# Substitutions in a minibinder against a *Budvicia aquatica* C39 family peptidase

The target is a peptidase C39 family protein from *Budvicia aquatica*, or possibly one domain of it.

Target sequence: MALRYKPPPSTCGPASLATILARYGSTETEADIAVQAYSSSRGTENWYLARYAQRLGYQYHFLTETDIAKVPTPSIIGVNVNRLNRAGNPSRAGHFITLLDSRDGYHLIADSLSGLHRLTAEEFEQKYRYRGFVLHIMKAEG

Starting binder sequence: MVIITEEIEKKIFDSDESRELTKKAKKLKEEGKDEDEIIEIIKEELKKVLPGLSEDERKFMAFTLVFRVFN

A model of the two together, with the target as the first chain:
């Protein structure tokens, strides 16, 4: 009998939101957000993330934008991560990351799996496939 | 850039159409179709099921529904 370590449920959505809220001065943690956004072993629904941010007093927009340089920041963006599967073949896994800033040909990315990165457009494209899905989080006026 | 209105947001996340298309996406995944292939199928189905959506709104919705099925 093998005791197989099971990885924890995916929390890339809650981690991405926690990063944005921390930039806005919030003390909300990834764990708090995961609970309040109904995270499970199957992941976290972006609608619940957005609604929780709204409940905390933030504003949000879901939007599409094909040019990552035009995406308003900070945002949670949907990507596929380029990697090899268990059989050694190229594959893409769905993932949410935080786009903190885009300027001067660079993207400032916070990725729960790999940390904070400042990437050129070329470096970004080597690691990710940007999918055009955006959840922009805004601090409410006042 | 196309902002998703609150009305369209509800259609995407909390509607009978969304639930039914999510079931279809899950079945297509079980049949071995990949994420991009299923997105295109769902985009085409949305033209019939929600004909009032724009092309960008259909892309956003199809991506959202299929993304959560694969992730």
């Amino acid at each position: 009998m093998a005791l197989r370590y099971k990885p924890p449920p995916s929390t890339c959505g809650p981690a991405s939101l926690a990063t944005i809220l921390a930039r806005y001065g919030s003390t909300e943690t990834e764990a708090d957000i995961a609970v309040q956004a109904y995270s499970s072993s199957r992941g976290t629904e972006n609608w619940y993330l957005a609604r929780y941010a709204q409940r905390l007093g933030y504003q949000y927009h879901f939007l599409t934008e094909t040019d990552i340089a035009k995406v308003p920041t900070p945002s949670i963006i949907g990507v596929n991560v380029n990697r090899l599967n268990r059989a050694g073949n190229p594959s893409r896994a769905g993932h949410f990351i935080t786009l903190l800033d885009s300027r001067d040909g660079y993207h400032l990315i916070a990725d729960s799996l790999s940390g904070l990165h400042r990437l050129t457009a070329e470096e970004f494209e080597q690691k990710y496939r940007y999918r055009g899905f955006v959840l922009h989080i805004m601090k409410a006026e006042g | 850039m196309v902002i998703i209105t609150e009305e369209i947001e509800k259609k995407i996340f909390d509607s009978d159409e969304s639930r039914e298309l999510t079931k279809k996406a899950k079945k297509l995944k079980e049949e071995g179709k990949d994420e991009d292939e299923i997105i295109e199928i769902i985009k085409e189905e949305l033209k019939k099921v929600l004909p009032g959506l724009s092309e960008d709104e259909r892309k956003f919705m199809a991506f959202t529904l299929v993304f959560r099925v694969f992730n």

All structures and binding effects described here are predicted by computation, and none is measured in a laboratory.

## F13Y+F60R

In the starting design, the first baseline, binder Phe13 rests against target Trp47 and Phe62, while binder Phe60 lies against target Phe62, Leu63, Thr64 and Phe133. The mutant ranks far worse. It cannot be placed reliably on the target. Arginine probably suits this largely nonpolar patch poorly, although Tyr13 may share the blame.

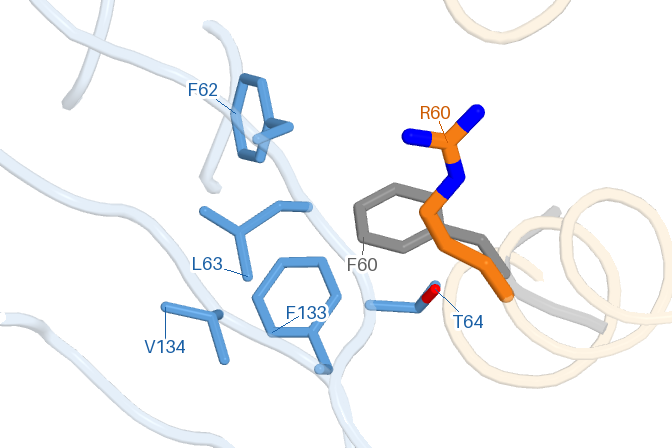
F60R, overlaid on the baseline pose near target Phe62, Leu63, Thr64 and Phe133, with the old side chain gray, the new one orange and target residues blue. Here and below, any dashes link polar atoms that lie close in one sampled model; the text counts only contacts that most of the models share.

## D36S+I39V+D56N+F63M

Binder Asp36 forms salt bridges with target Arg129 and Arg131, and binder Phe63 contacts target Arg131 and Phe133. The binder's Ile39 and Asp56 only graze target Arg131 and Thr64, respectively. The predicted effect is strongly negative. Ser36 and Val39 make no lasting contact, while Asn56 and Met63 keep their predecessors' partners. The lost salt bridges are conspicuous, but no single substitution can be held responsible.

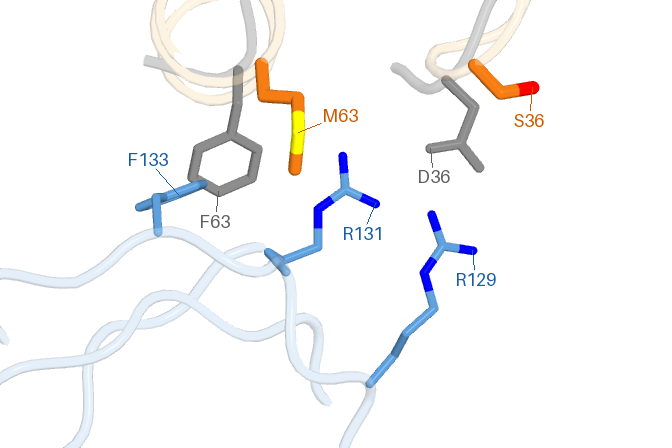
F63M and D36S beside target Arg129, Arg131 and Phe133.

## D36Y

Binder Asp36, the partner of target Arg129 and Arg131, now changes alone. The mutant ranks about level with the baseline, which is retained. Tyr36 merely brushes Arg129, and binder Glu35 trades target Asn80 and Arg131 for Ala93 and the Gly94 backbone. The salt bridges thus appear dispensable, at least when neighboring contacts rearrange.

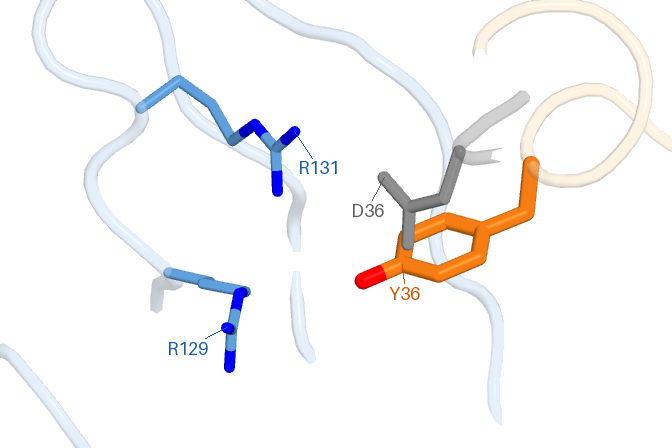
D36Y near target Arg129 and Arg131.

## F60D

This substitution removes the ring of binder Phe60, on helix 4, from target Phe62, Leu63, Thr64 and Phe133. The mutant is predicted to bind much more weakly. No dependable binding arrangement emerges. With position 60 isolated, the likely explanation is that a short, charged side chain both forfeits hydrophobic contact and is costly to bury.

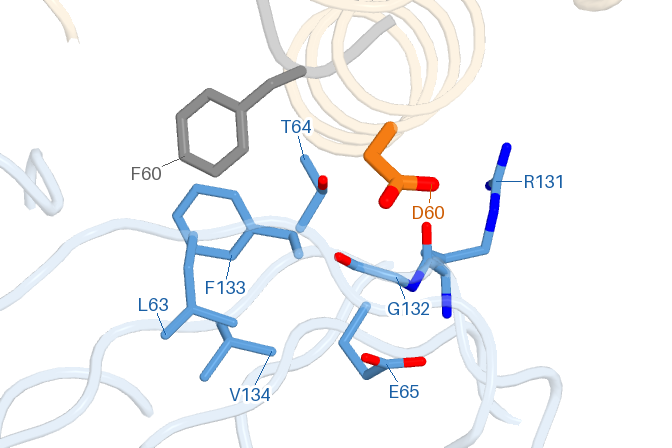
F60D, overlaid on the baseline pose near target Leu63, Thr64 and Phe133.

## E9N+E35H+F63W+F67V

Binder Glu9 hydrogen-bonds to target Trp47 and Tyr60 and touches Phe62, while binder Glu35 engages target Asn80 and Arg131. Binder Phe63 meets target Arg131 and Phe133, and binder Phe67 covers target Gly94, His95 and Phe96. The predicted effect is roughly neutral, and the baseline stands.

Asn9 lacks the hydrogen bonds, and His35 and Val67 make only glancing contacts. However, Trp63 extends to target Gly78, Val79 and Phe96, and binder Glu6 picks up target Arg51 and Tyr60. These gains may offset the losses.

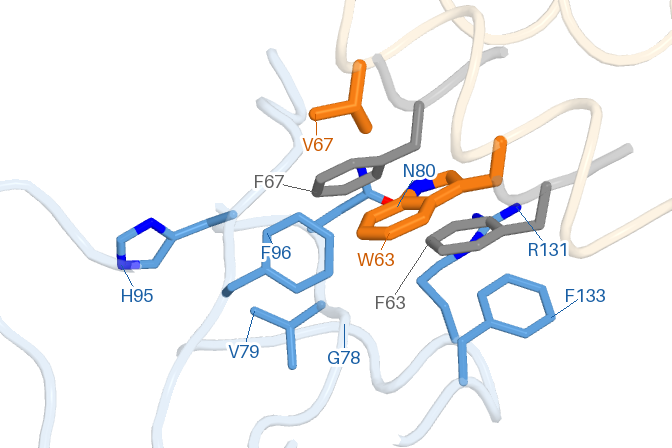
F63W and F67V among target Gly78, Val79, His95, Phe96, Arg131 and Phe133.

## I3V+F13W+F60L+F63Y

Binder Ile3 touches target His61. The binder's Phe13, Phe60 and Phe63 lie along the target surface formed by Trp47, Phe62, Phe133 and Arg131. This mutant is inferior by the score. Val3 keeps its contact and Trp13 adds a hydrogen bond to target Glu45, but Leu60 loses target Phe62 and Leu63, and Tyr63 loses Phe133. Thinner hydrophobic packing is a plausible cause.

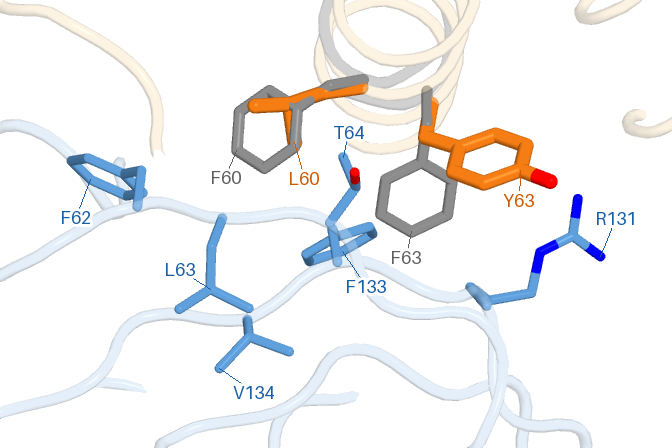
F60L and F63Y near target Phe62, Leu63, Arg131 and Phe133.

## F60V+F63N

Binder Phe60 and Phe63 both contact target Phe133, with the former also reaching Phe62 and the latter Arg131. The mutant is expected to be a weaker binder. Val60 retains only target Thr64 and Phe133. Asn63 hydrogen-bonds to Arg131 but leaves Phe133, and binder Asp36 loses its bridge to Arg131. As with leucine, a smaller hydrophobic residue at position 60 seems not to span the patch, though its effect is not isolated.

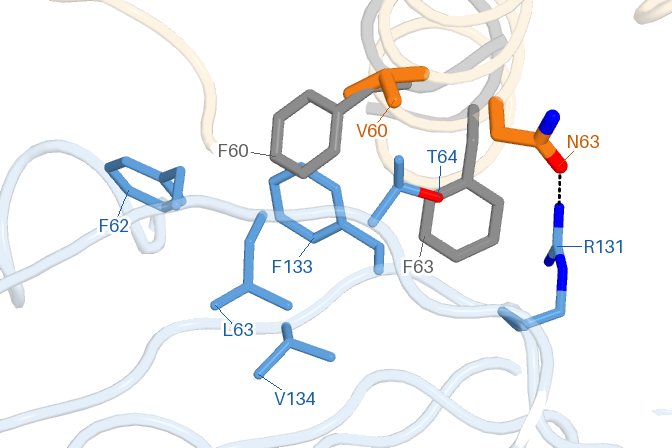
F60V and F63N near target Phe62, Leu63, Arg131 and Phe133.

## T64Q+N71Q

Binder Thr64 is in marginal contact with target Phe133, and the binder's C-terminal Asn71 hydrogen-bonds to the backbone of target Gly94. The mutant ranks better and becomes the baseline. Gln64 forms a hydrogen bond with target Asn46, whereas Gln71 gives up the Gly94 bond and skims target Arg42, Gly43, Thr44, Gly94 and Phe96. The longer reach of Gln64 may help, but the substitutions are not tested separately.

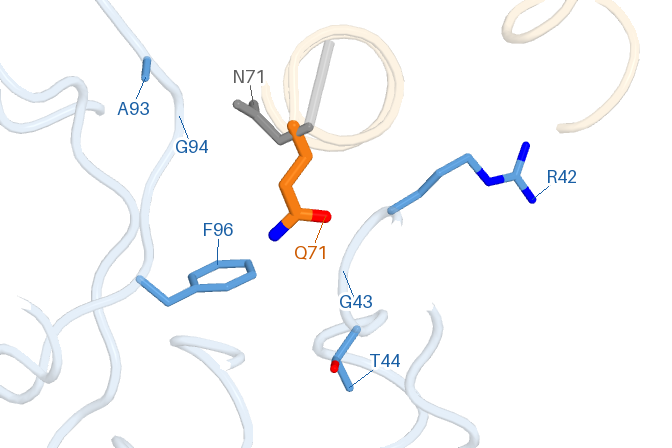
N71Q beside target Arg42, Gly43, Thr44, Gly94 and Phe96.

## F13R+D36E

Binder Phe13 sits against target Trp47 and Phe62, and binder Asp36 pairs with target Arg129 and Arg131. Predicted binding is much weaker than for the baseline. Glu36 preserves the salt bridges. Arg13, however, loses Phe62 and brings a positive charge close to target Arg51, while binder Glu9 and Asp14 lose Trp47. Repulsion and disturbed aromatic packing make position 13 the likelier source of the decline.

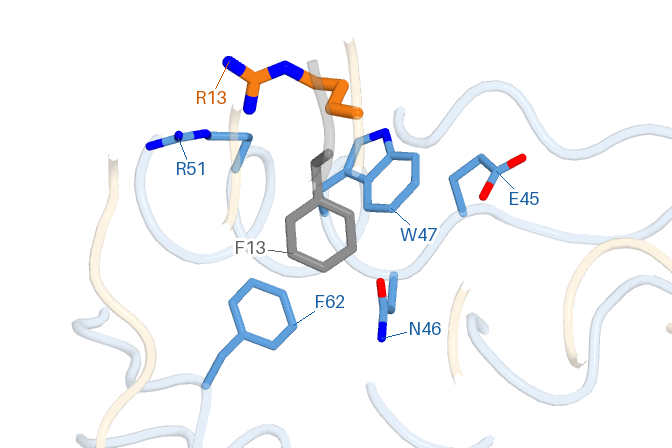
F13R near target Trp47, Arg51 and Phe62.

## I4L+E9K

Binder Ile4 meets target Phe62 through packing and backbone hydrogen bonding, and binder Glu9 bonds to target Trp47 and Tyr60. The predicted effect is negative. Leu4 reproduces the old contacts, while Lys9 keeps Tyr60 and Phe62 but loses Trp47. Reversing the charge near target Arg51 may also be unfavorable.

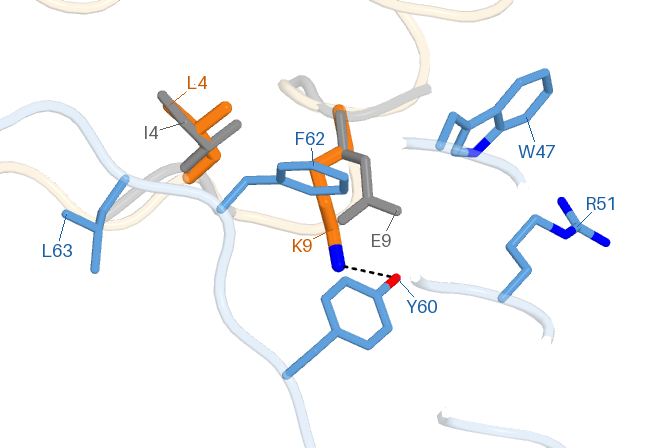
E9K and I4L near target Trp47, Arg51, Tyr60 and Phe62.

## F70S

Binder Phe70, late in helix 4, has only slight contact with target Gly94. The score is essentially unchanged, and the substitution is not kept. Ser70 is equally peripheral, suggesting that the ring contributes little to the interface.

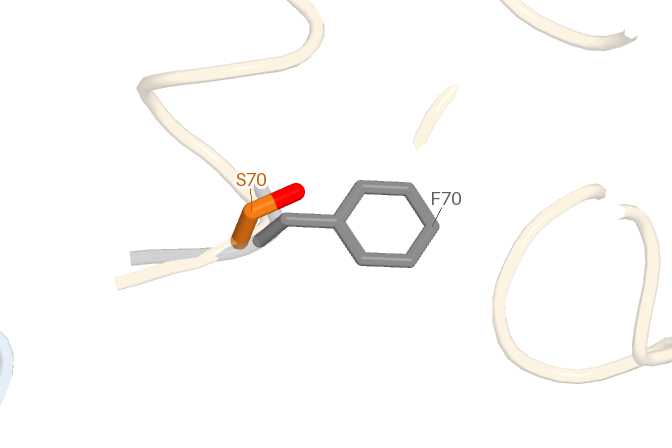
F70S, with no target residue near enough to be drawn.

## F63E

Binder Phe63 lies against both the charged Arg131 and the aromatic Phe133 of the target. The mutant is predicted to bind more tightly and is carried forward. Glu63 forms a salt bridge with Arg131 while still touching Phe133. Binder Gln64 exchanges target Asn46 for Phe133, and binder Phe67 gains target Val79. Glutamate probably suits this mixed site because it complements the arginine's charge and keeps the nonpolar contact, a combination no earlier residue here provides.

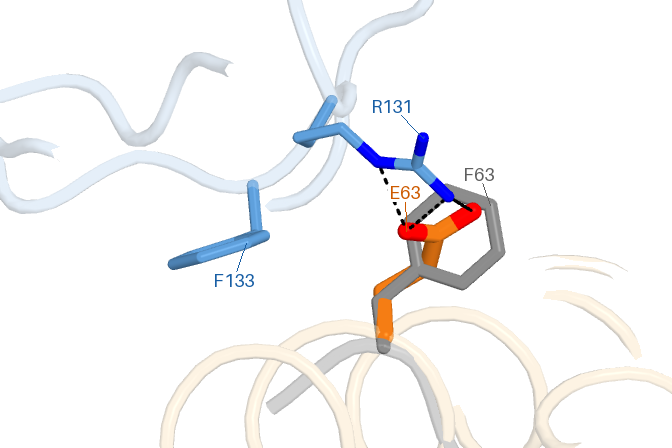
F63E beside target Arg131 and Phe133.

## K26Y+R58I

Neither binder Lys26, on helix 2, nor binder Arg58, on helix 4, touches the target consistently. The mutant ranks about the same and is set aside. Tyr26 contacts and hydrogen-bonds to target Arg42, while Ile58 stays clear of the interface. This added contact brings no evident benefit.

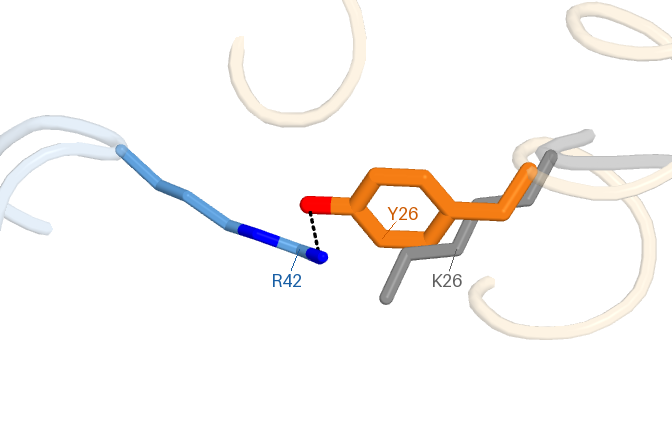
K26Y, from the double mutant, with target Arg42.

## K26Y

Binder Lys26, which has no regular target partner, is now replaced alone. The predicted effect is negligible, leaving the baseline unchanged. This time Tyr26 makes no persistent contact, so its bond to target Arg42 in the double mutant is probably incidental.

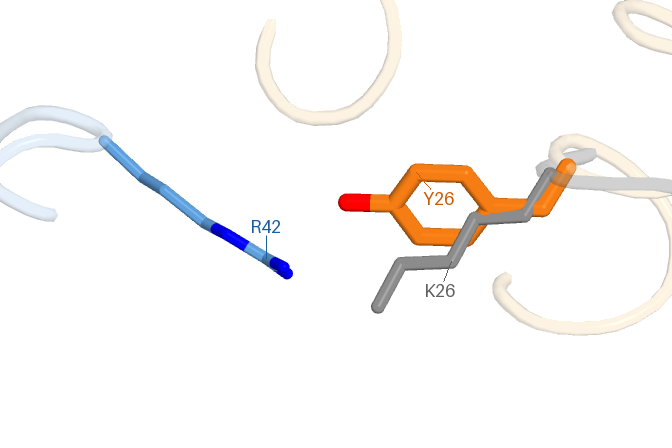
K26Y, as a single substitution, with target Arg42.

## M1H+D14E+R58I+K59F

Binder Met1 contacts target Leu63, Glu65 and Pro72, and binder Asp14 touches target Trp47. Binder Arg58 has no stable partner, while binder Lys59 grazes target Thr66 and Arg131. The mutant is superior by the score and replaces the baseline.

His1 and Glu14 keep the same partners, and Ile58 still has none. Phe59 settles against target Thr64, Thr66 and Gly132, although binder Phe60 loses Thr64 and binder Glu9 loses its bond to Trp47. New packing and the removal of a positive charge near Arg131 could explain the gain, but K59F is not isolated.

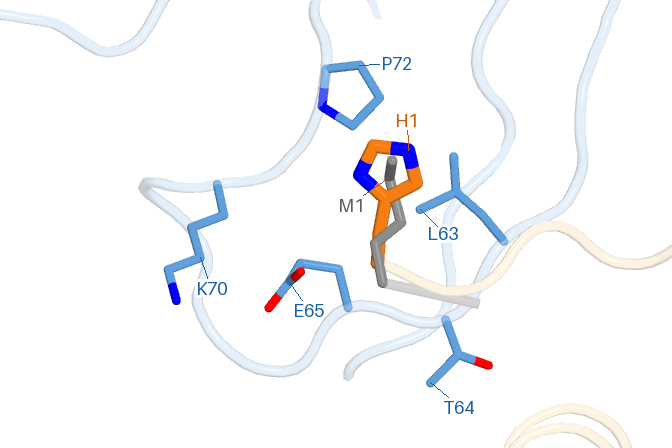
M1H near target Leu63, Glu65 and Pro72.

## H1I

Binder His1 lies against target Leu63, Glu65 and Pro72, with a backbone hydrogen bond to Glu65. The mutant ranks worse. Ile1 keeps everything except the Pro72 contact. Its branched side chain may reach the proline less readily than histidine or methionine does.

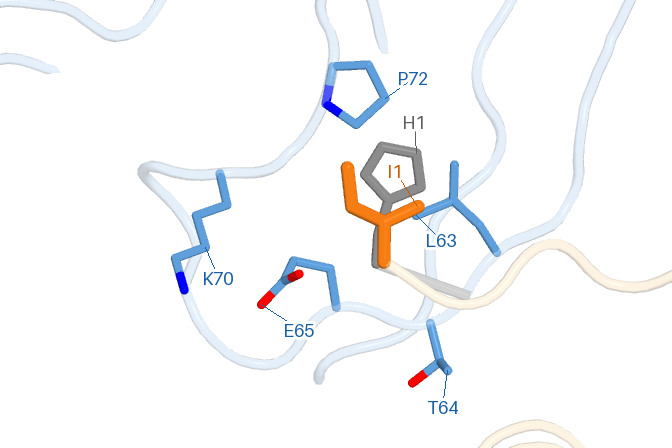
H1I near target Leu63, Glu65 and Pro72.

## E9F

Binder Glu9 lies among target Trp47, Tyr60 and Phe62 and hydrogen-bonds to Tyr60. The mutant is expected to be a far weaker binder. Phe9 loses Tyr60 entirely, while binder Phe13 loses Phe62 and binder Glu14 loses Trp47. Since the smaller Asn9 is tolerated in combination without that hydrogen bond, a bulky ring disturbing its neighbors may matter more than the missing bond.

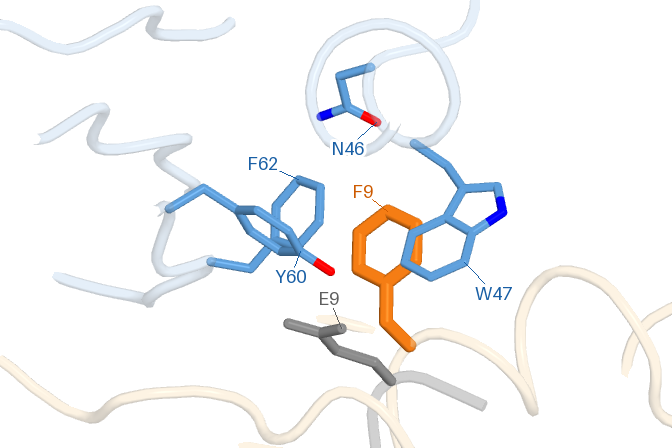
E9F among target Asn46, Trp47, Tyr60 and Phe62.

## The final design and the target's preferences

The best design overall carries M1H+D14E+R58I+K59F+F63E+T64Q+N71Q. It ranks far better than the starting design, and its interface is predicted with confidence.

Final binder sequence: HVIITEEIEKKIFESDESRELTKKAKKLKEEGKDEDEIIEIIKEELKKVLPGLSEDEIFFMAEQLVFRVFQ

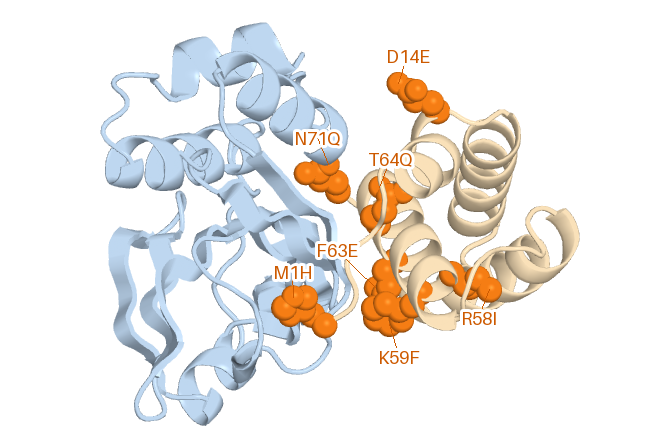
The final complex, with the target pale blue, the binder pale orange and side chains that differ from the start shown as orange spheres.

The predictions favor a binder that covers the target's aromatic surface while complementing the arginines beside it. Binder Phe60, against target Phe62, Leu63 and Phe133, appears central. Binder Phe13 against target Trp47 and Phe62 is also worth keeping, although its replacements are only tested in combination. Binder position 63 does best with glutamate, bridging to target Arg131, and position 9 with glutamate, bonding to target Tyr60.

Around this core, the binder's N-terminus pairs through its backbone with target Phe62, Thr64 and Glu65, and position 1 favors histidine over isoleucine. Binder Phe59, Gln64 and Phe67 extend the packing, though their individual contributions remain unresolved. Binder positions 26 and 70 are tolerant, and position 36 accepts tyrosine despite losing its salt bridges.

The predictions argue against charged or smaller side chains at binder position 60, a bulky ring at position 9, and probably positive charge at positions 9 and 13, near target Arg51.